The target is an HTH merR-type domain-containing protein from Priestia endophytica, or possibly one domain of it.

Target sequence: MSKNYTMKELVEQYNVSEDTLRYYEKIELLPPVDRKANGHRVYKEVHKETLKMIKCLKKTGMSLQQYLQALNVQLTENELHELDHIFDQNNG

Starting antibody Fv, with VH and VL each numbered sequentially: VH: QVQLLQGGAGLLKPSETLSLTCAVYGGSFGIMLWSWIRQPPGKGLEWIGEINGRGTTNYNPSLESRISISVDTSKNQVFLRVRFVTAADTAVYFCSGLQIEIDDDERTEIWGQGTMVTVSS VL: DIVMTQSPLSLPVTPGEPASISCRSSQSLLYSDGNNYLVWYLQKPGQAPHLLIYLASNRASGVPGRFSGSGSGTDFTLKISRVEVEDVGVYYCMQDYTDVYTFGQGTKLEIK

Here is the predicted structure of the unmutated complex.
């Protein structure tokens, strides 16, 4: 069963602002965010995992700019998964 | 510490193409959301469009058929082109960048000083 | 497009007195997340605009506490509790509820 999350749930769980989530979406740091017919954002597990990755980068000292540069190879969800493997290997 | 320097042609004839440059110094180019905004003399602000560091654009539909926004990541530059200009395109043109800090969610907007563009008759 | 209407268009004030600027949108800016997607800018004479307030009520970094934003839905207000001489300029509201951003026509604040 896939889990859906609201913007408010992600704000509370990851201690980020709503403005930050919209910004991450616009700069393509988050994968594409689906909308319901009423315009509400629907976040999926992939968005949750992306936020987890961003928090992890802060712990390792890697900048957001370094991470975004790695994403400039036009990543899909599969390519984001592959990047996850690279970070796990580096954290070894 | 991020600075925007605007450049490009200031005086055009009708039907020419307006080309403007926004050069970014201070090293935050890839994570900024870049915008172009214009202001006709004595009038209010009009949003033209935005572009991210990957080159993905979002344009004002009223201008979409005539405008192009692009980036050159190797030079940290943002560009605006407006084709087939008329006197209605006379305005001060601003570039701006938006960034939100991951540590404290602080919203930062940096604006260029503007470039006056005049389209003669 | 969402039409943003400001009042007054001209606002002469005496330093030390309060000021209030109204902004009305042609449709609700209240999103289902509970936020109002309304921004305030100040454009001082000869300068680019700079951010004052975002999400209707959040002060941007470095903006003095005498500025406050309020309102919900279609009606918004920017208040200056005590106007100072450096507050002169044109105030704009803007909506970022949609991805087609639109500004109010501006309110010129002047010292009388």
């Amino acid at each position: 069963m896939s889990k859906n999350y609201t913007m408010k749930e992600l704000v509370e769980q990851y201690n980020v602002s709503e403005d930050t989530l919209r910004y991450y979406e616009k700069i393509e740091l988050l994968p594409p965010v689906d909308r319901k017919a009423n315009g509400h954002r629907v976040y999926k597990e992939v968005h949750k995992e992306t936020l987890k990755m961003i928090k992890c980068l802060k712990k390792t000292g890697m900048s957001l700019q370094q991470y975004l540069q790695a994403l400039n190879v036009q990543l899909t969800e599969n390519e984001l998964h592959e990047l996850d493997h690279i970070f796990d290997q580096n954290n070894g | 510490q991020v600075q925007l320097l605007q450049g490009g042609a200031g005086l055009l004839k009708p039907s020419e193409t307006l080309s403007l440059t926004c050069a970014v110094y201070g090293g935050s180019f890839g994570i900024m959301l870049w915008s172009w905004i214009r202001q006709p003399p004595g009038k209010g602000l009009e949003w033209i469009g935005e572009i991210n560091g990957r080159g993905t654009t979002n344009y004002n539909p009223s201008l979409e058929s005539r405008i192009s926004i692009s980036v050159d990541t190797s030079k940290n530059q943002v560009f605006l082109r407006v084709r087939f200009v008329t006197a209605a395109d006379t305005a001060v043109y601003f570039c701006s960048g938006l960034q939100i800090e991951i540590d404290d969610d602080e919203r930062t907007e940096i604006w260029g000083q503007g470039t006056m563009v005049t389209v003669s008759s | 497009d969402i039409v943003m209407t400001q009042s007054p268009l001209s606002l002469p004030v005496t330093p030390g007195e309060p000021a209030s600027i109204s902004c009305r949108s042609s449709q609700s800016l209240l999103y289902s997340d509970g936020n109002n997607y309304l921004v305030w800018y100040l454009q001082k004479p000869g300068q680019a605009p700079h951010l004052l307030i975002y999400l209707a009520s959040n002060r941007a970094s470095g903006v003095p506490g005498r500025f406050s934003g309020s309102g919900s839905g279609t009606d918004f207000t920017l208040k200056i509790s005590r106007v100072e001489v450096e507050d002169v300029g044109v105030y704009y509201c803007m909506q970022d509820y949609t991805d087609v951003y639109t500004f109010g026509q501006g309110t010129k604040l002047e010292i009388k």

All structures and outcomes here are computed predictions about the interface, not measurements.

## A serine in CDR-H1

Can we order VH S28G without worrying about losing binding? Yes, predicted binding holds steady. Serine only grazes the target's Q65, as does glycine, so there seems little to lose. The starting design remains the running best.

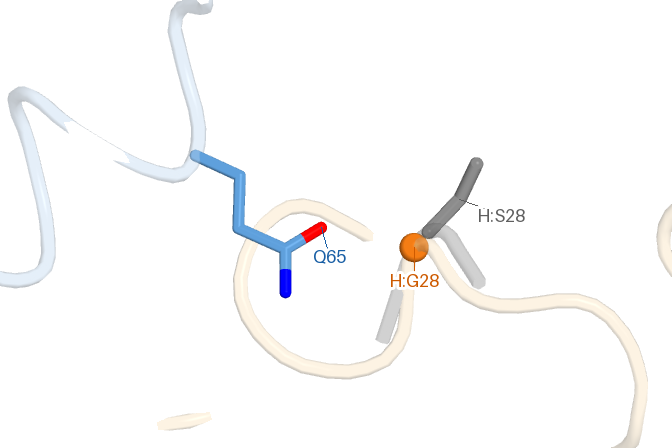
VH S28G beside the target's Q65, with the old side chain gray, the new one orange and target residues blue. Dashes in these pictures mark polar contacts in a single prediction; the text goes by what most predictions agree on, which may be fewer bonds.

## CDR-H1 and CDR-H3

After VH G30L and VH D105Q, how well does this binder bind? Better than before, by prediction. Glycine hardly reaches the target's L68, whereas leucine rests against Q65, L68 and Q69 and hydrogen bonds to Q65 through its backbone. Glutamine keeps the aspartate's contacts with the target's V16, S17 and T20 and adds a hydrogen bond to the N15 backbone. Either swap could explain the gain, and both carry forward into the new running best.

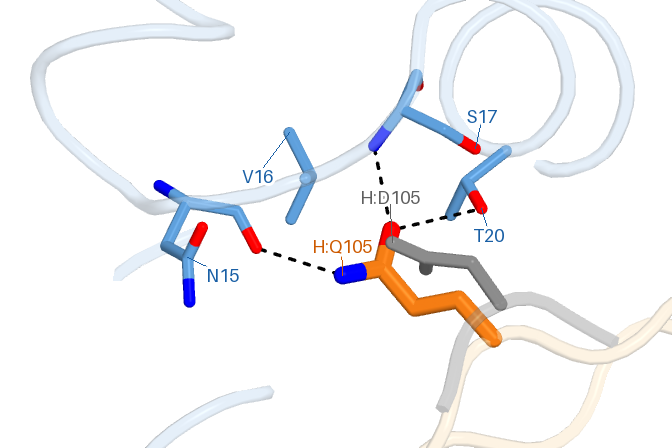
VH D105Q with the target's N15, V16, S17 and T20.

## Two serines

True or false: the mutant with VH N52S and VL Y31S binds less tightly than the running best. False; predicted binding is roughly equal. At VH 52, serine still touches the target's I27 but loses the hydrogen bonds to E28 and the K26 backbone. At VL 31, the hydrogen bond moves from the target's R35 to E18. Gains and losses may cancel, and neither swap is kept.

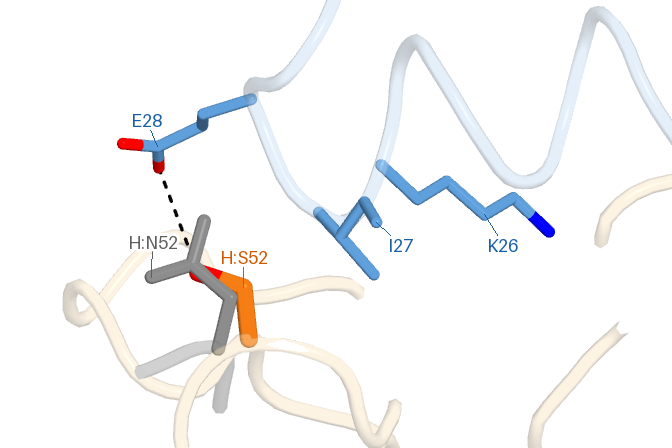
VH N52S with the target's K26, I27 and E28.

## An aspartate in CDR-L1

What's the binding verdict on VL D33L? Favorable: stronger predicted binding. Aspartate only brushes the target's M7 and E18. Leucine nestles against M7, K8, V11 and E18, and its backbone hydrogen bonds to E18. Removing a negative charge near that glutamate probably helps, and the nonpolar contact may add to it. This mutant becomes the running best.

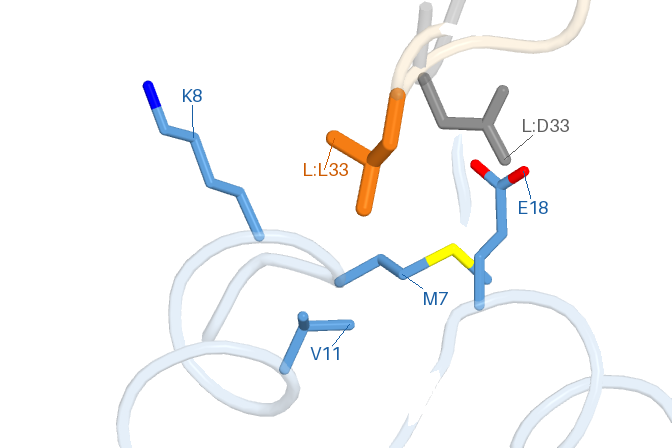
VL D33L with the target's M7, K8, V11 and E18.

## A hydroxyl in CDR-L3

Up, down or flat: binding after VL Y97F? Flat, in the prediction. This residue hydrogen bonds to the target's R22 through its backbone, which phenylalanine does too. The hydroxyl appears dispensable, and the running best is unchanged.

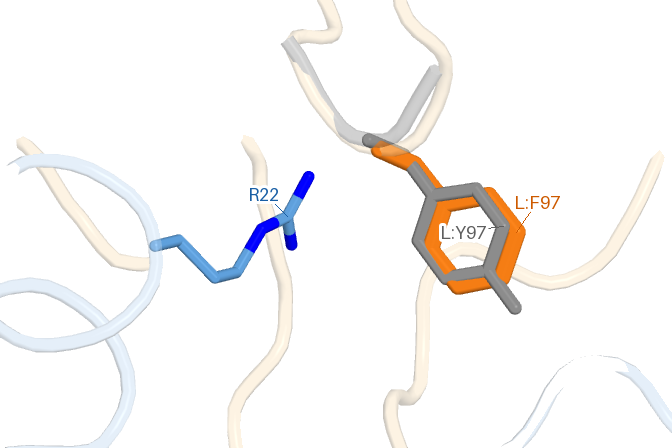
VL Y97F with the target's R22.

## A tyrosine and an arginine

Should VH N52Y with VL Y37R go into the affinity-maturation round? No; the pair is predicted to undermine binding badly. At VH 52, tyrosine leans on the target's K26 but gives up the asparagine's contacts with I27 and E28. VL Y37 lies against the target's E18, D19 and R22, hydrogen bonding to E18 and the D19 backbone. Arginine forms a salt bridge with D19 but puts a positive charge beside R22. Repulsion there and bulk at VH 52 are both plausible causes.

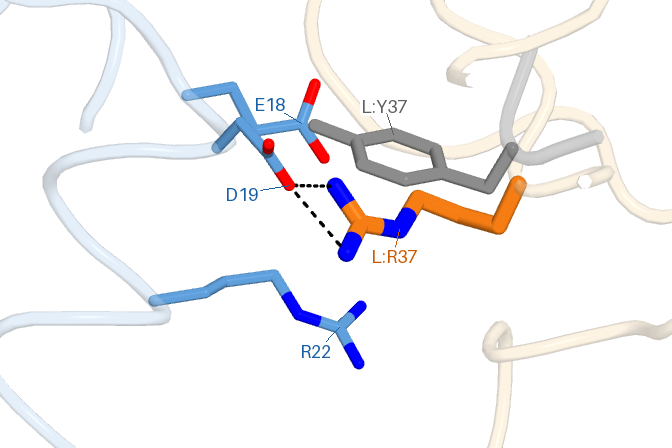
VL Y37R with the target's E18, D19 and R22.

## Two positive charges

Can we order VH L98R with VL L33K without worrying about losing binding? Yes, binding is expected to hold steady. At VH 98, leucine's contact with the target's Y23 gives way to a glancing touch on Y23 and K26. At VL 33, lysine makes no lasting contact.

These losses don't explain the level result, although VL Y31 does move onto the target's M7 and H40. Perhaps avoiding an acid at VL 33 matters more than having leucine. Neither swap is kept.

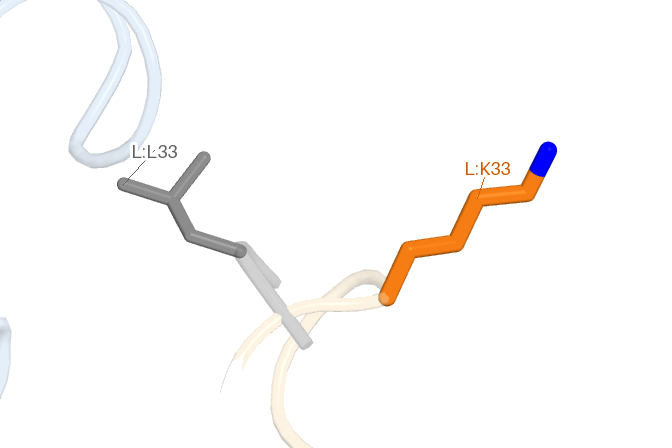
VL L33K, with the old binder laid onto the new pose and no target residue near enough to draw.

## The glutamines of CDR-H3

After VH Q99I and VH Q105T, how well does this binder bind? Less well, by prediction. Isoleucine scarcely meets the target's Y23, where VH Q99 rests. Threonine loses all of VH Q105's hold on the target's N15, V16, S17 and T20. Its shorter reach is the likelier cause, though the swaps come together. Both glutamines stay.

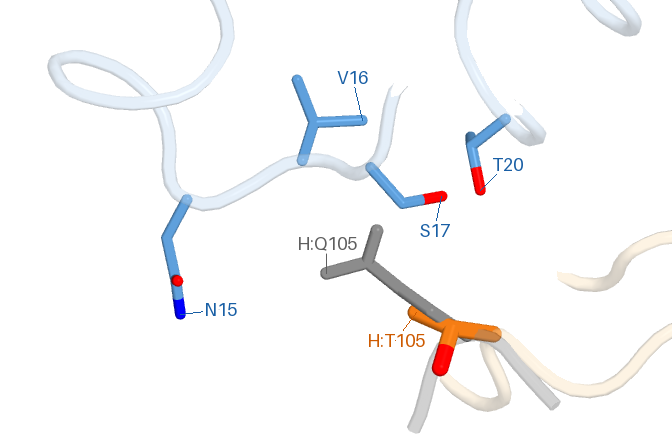
VH Q105T with the target's N15, V16, S17 and T20.

## Two VL tyrosines

True or false: the mutant with VL Y31F and VL Y101N binds less tightly than the running best. False; computed binding is roughly equal. Phenylalanine cannot hydrogen bond to the target's R41, but it stays against E18 and R22 and adds M7. Asparagine loses the tyrosine's hydrogen bond to the target's K26. Neither hydroxyl seems essential, and the running best stands.

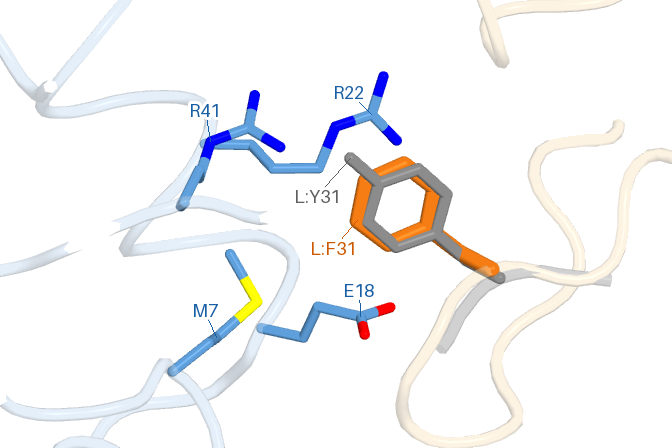
VL Y31F with the target's M7, E18, R22 and R41.

## Two glycines

What's the binding verdict on VH I31G with VH L33G? Unfavorable: much weaker predicted binding. At VH 31, the backbone hydrogen bond to the target's Y23 survives, but contact with L64 and Q65 disappears. At VH 33, leucine covers the target's K26 and I27, while glycine only skims I27. The pair probably leaves nonpolar surface uncovered and may loosen the loop, so both swaps are dropped.

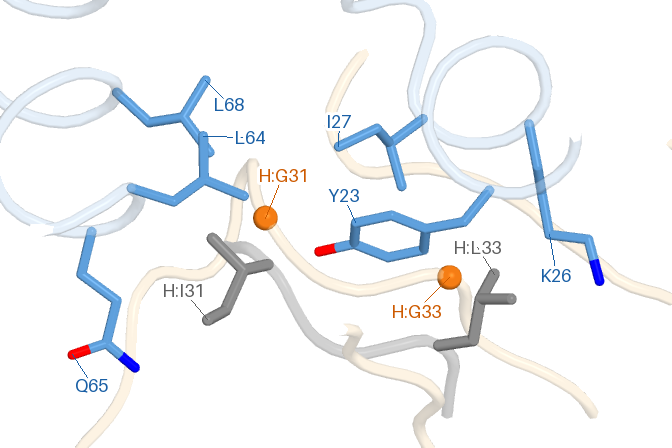
VH I31G and VH L33G with the target's Y23, K26, I27, L64, Q65 and L68.

## Two small polar side chains

Up, down or flat: binding after VH Q99T and VL Y31S? Flat, as modelled. Threonine keeps only a faint touch on the target's Y23. Serine trades the tyrosine's contacts with the target's E18, R22 and R41 for a hydrogen bond to E18. Both positions appear forgiving, and the running best stands.

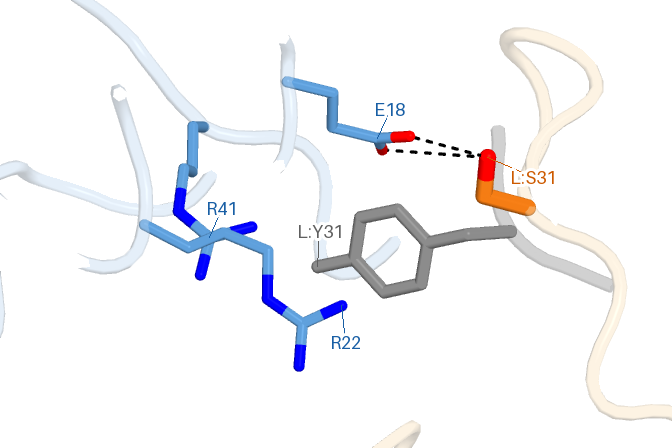
VL Y31S with the target's E18, R22 and R41.

## A pair in CDR-H2

Should VH N52R with VH T56I go into the affinity-maturation round? No; the pair is predicted to weaken binding. Both original residues hydrogen bond to the target's E28. Arginine keeps the bond to the K26 backbone but leaves I27 and E28, and isoleucine can only lie against E28. Serine at VH 52 was tolerated without its E28 bond, so the trouble may be arginine's bulk, or losing threonine's bond as well.

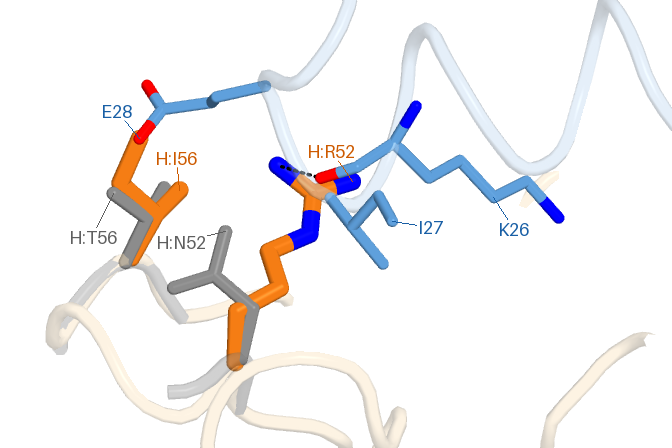
VH N52R and VH T56I with the target's K26, I27 and E28, the old binder laid onto the new pose.

## Back to VH 28

Can we order VH S28G on the present running best without worrying about losing binding? Yes, binding should again hold steady in the prediction. Even with leucine nearby at VH 30, both serine and glycine merely graze the target's Q65. Serine stays.

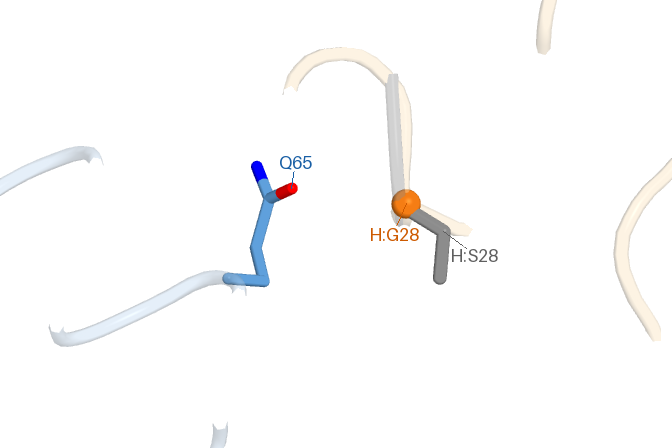
VH S28G with the target's Q65.

## A ring and a methionine

After VH L98Y and VL N35M, how well does this binder bind? About as well as before, by prediction. Tyrosine rests on the target's Y23 as leucine does. Methionine replaces a hydrogen bond to the target's E18 with simple contact, perhaps affordable because other CDR-L1 residues also engage E18. Neither swap is carried forward.

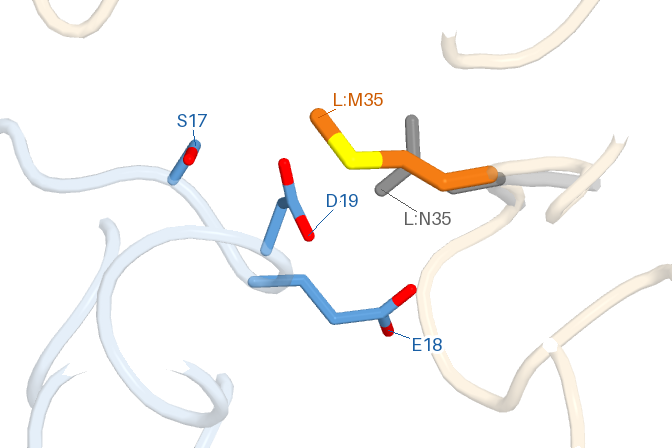
VL N35M with the target's S17, E18 and D19.

## A proline and an aspartate

True or false: the mutant with VH I100P and VL L33D binds less tightly than the running best. True, predicted binding is far weaker. VH I100 spans the target's D19, T20 and Y23, while proline keeps only Y23. Aspartate leaves the target's M7, K8 and V11 and sets its charge beside E18, and the binder shifts on the target. Undoing the helpful VL D33L probably accounts for part of the loss, and proline may add to it by bending CDR-H3.

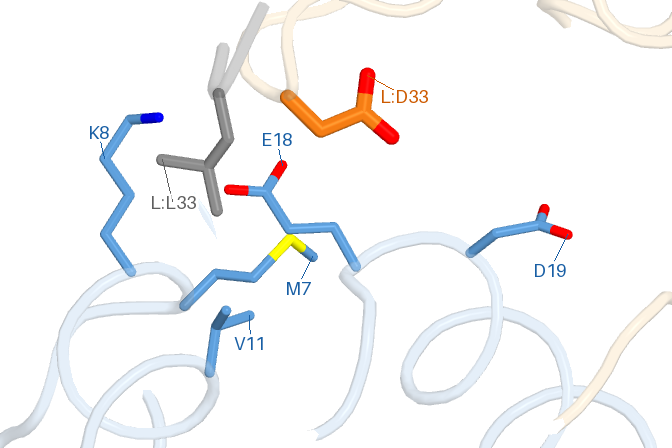
VL L33D with the target's M7, K8, V11, E18 and D19.

## A leucine on each chain

What's the binding verdict on VH L30G with VL L33N? Unfavorable: predicted binding falls sharply. Glycine gives up the leucine's hold on the target's Q65, L68 and Q69, only brushing the first two. Asparagine leaves the target's M7, K8 and V11 and hardly meets E18. Since lysine was tolerated at VL 33, the loss at VH 30 may weigh more, but this mutant cannot separate them. Both leucines stay.

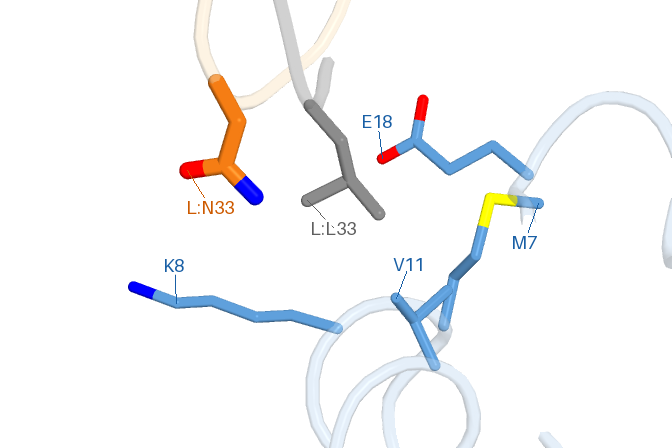
VL L33N with the target's M7, K8, V11 and E18.

## A charge in CDR-H3

Up, down or flat: binding after VH D103N? Flat, as computed. The aspartate forms a salt bridge with the target's K58 in the starting design, but in the running best it only skims K58, as does asparagine. The charge seems to contribute little, and the swap is not kept.

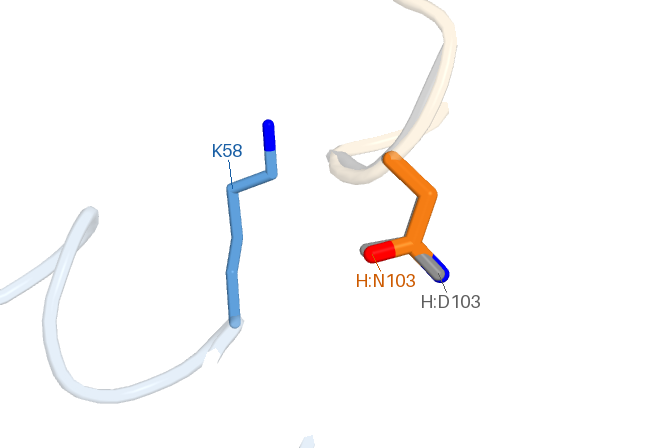
VH D103N with the target's K58.

## An alanine in CDR-H3

Should VH Q99A go into the affinity-maturation round? It is optional; predicted binding is essentially unaffected. Alanine nearly loses contact with the target's Y23, so this glutamine seems dispensable. That strengthens the suspicion that VH Q105T caused the earlier drop alongside VH Q99I. The running best is unchanged.

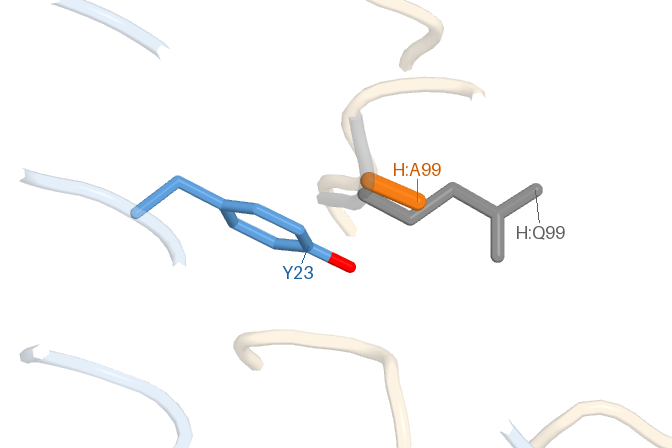
VH Q99A with the target's Y23.

## What this target wants

The overall best design carries VH G30L, VH D105Q and VL D33L. It is predicted to bind far better than the starting design, with moderate confidence in the modelled interface.

Final sequence: VH: QVQLLQGGAGLLKPSETLSLTCAVYGGSFLIMLWSWIRQPPGKGLEWIGEINGRGTTNYNPSLESRISISVDTSKNQVFLRVRFVTAADTAVYFCSGLQIEIDDQERTEIWGQGTMVTVSS VL: DIVMTQSPLSLPVTPGEPASISCRSSQSLLYSLGNNYLVWYLQKPGQAPHLLIYLASNRASGVPGRFSGSGSGTDFTLKISRVEVEDVGVYYCMQDYTDVYTFGQGTKLEIK

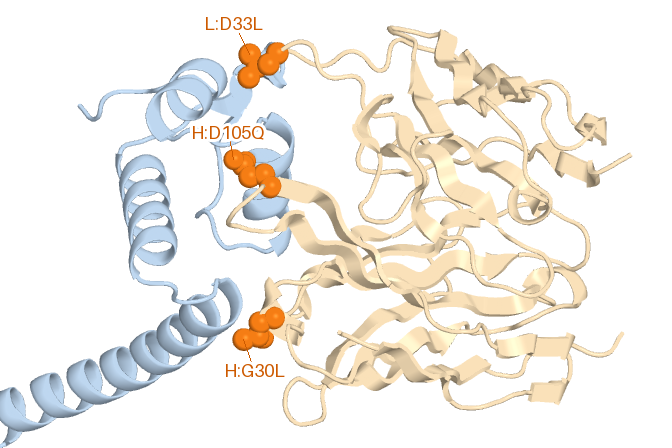
The final complex, with the target pale blue, the binder pale orange and the side chains that differ from the start as orange spheres.

The predictions favor substantial nonpolar side chains in CDR-H1: VH L30 against the target's Q65, L68 and Q69, VH I31 against L64 and Q65, and VH L33 over K26 and I27. In CDR-H3 they favor VH I100 across the target's D19, T20 and Y23, and a long polar side chain at VH 105 to hydrogen bond with N15, S17 and T20. Near the target's E28, they favor small polar residues at VH 52 and 56. On VL, they favor Y37 over the target's E18, D19 and R22, and leucine at 33 against M7, K8 and V11, though lysine is tolerated there in one mutant. VH 28, 98, 99 and 103 and VL 31, 35, 97 and 101 accept some variation.

The predictions disfavor an acid at VL 33, beside the target's E18. With less certainty, because these swaps come in pairs, they also disfavor glycine at VH 30, 31 or 33, bulk at VH 52, isoleucine at VH 56, proline at VH 100, threonine at VH 105, asparagine at VL 33, and a positive charge at VL 37 next to the target's R22.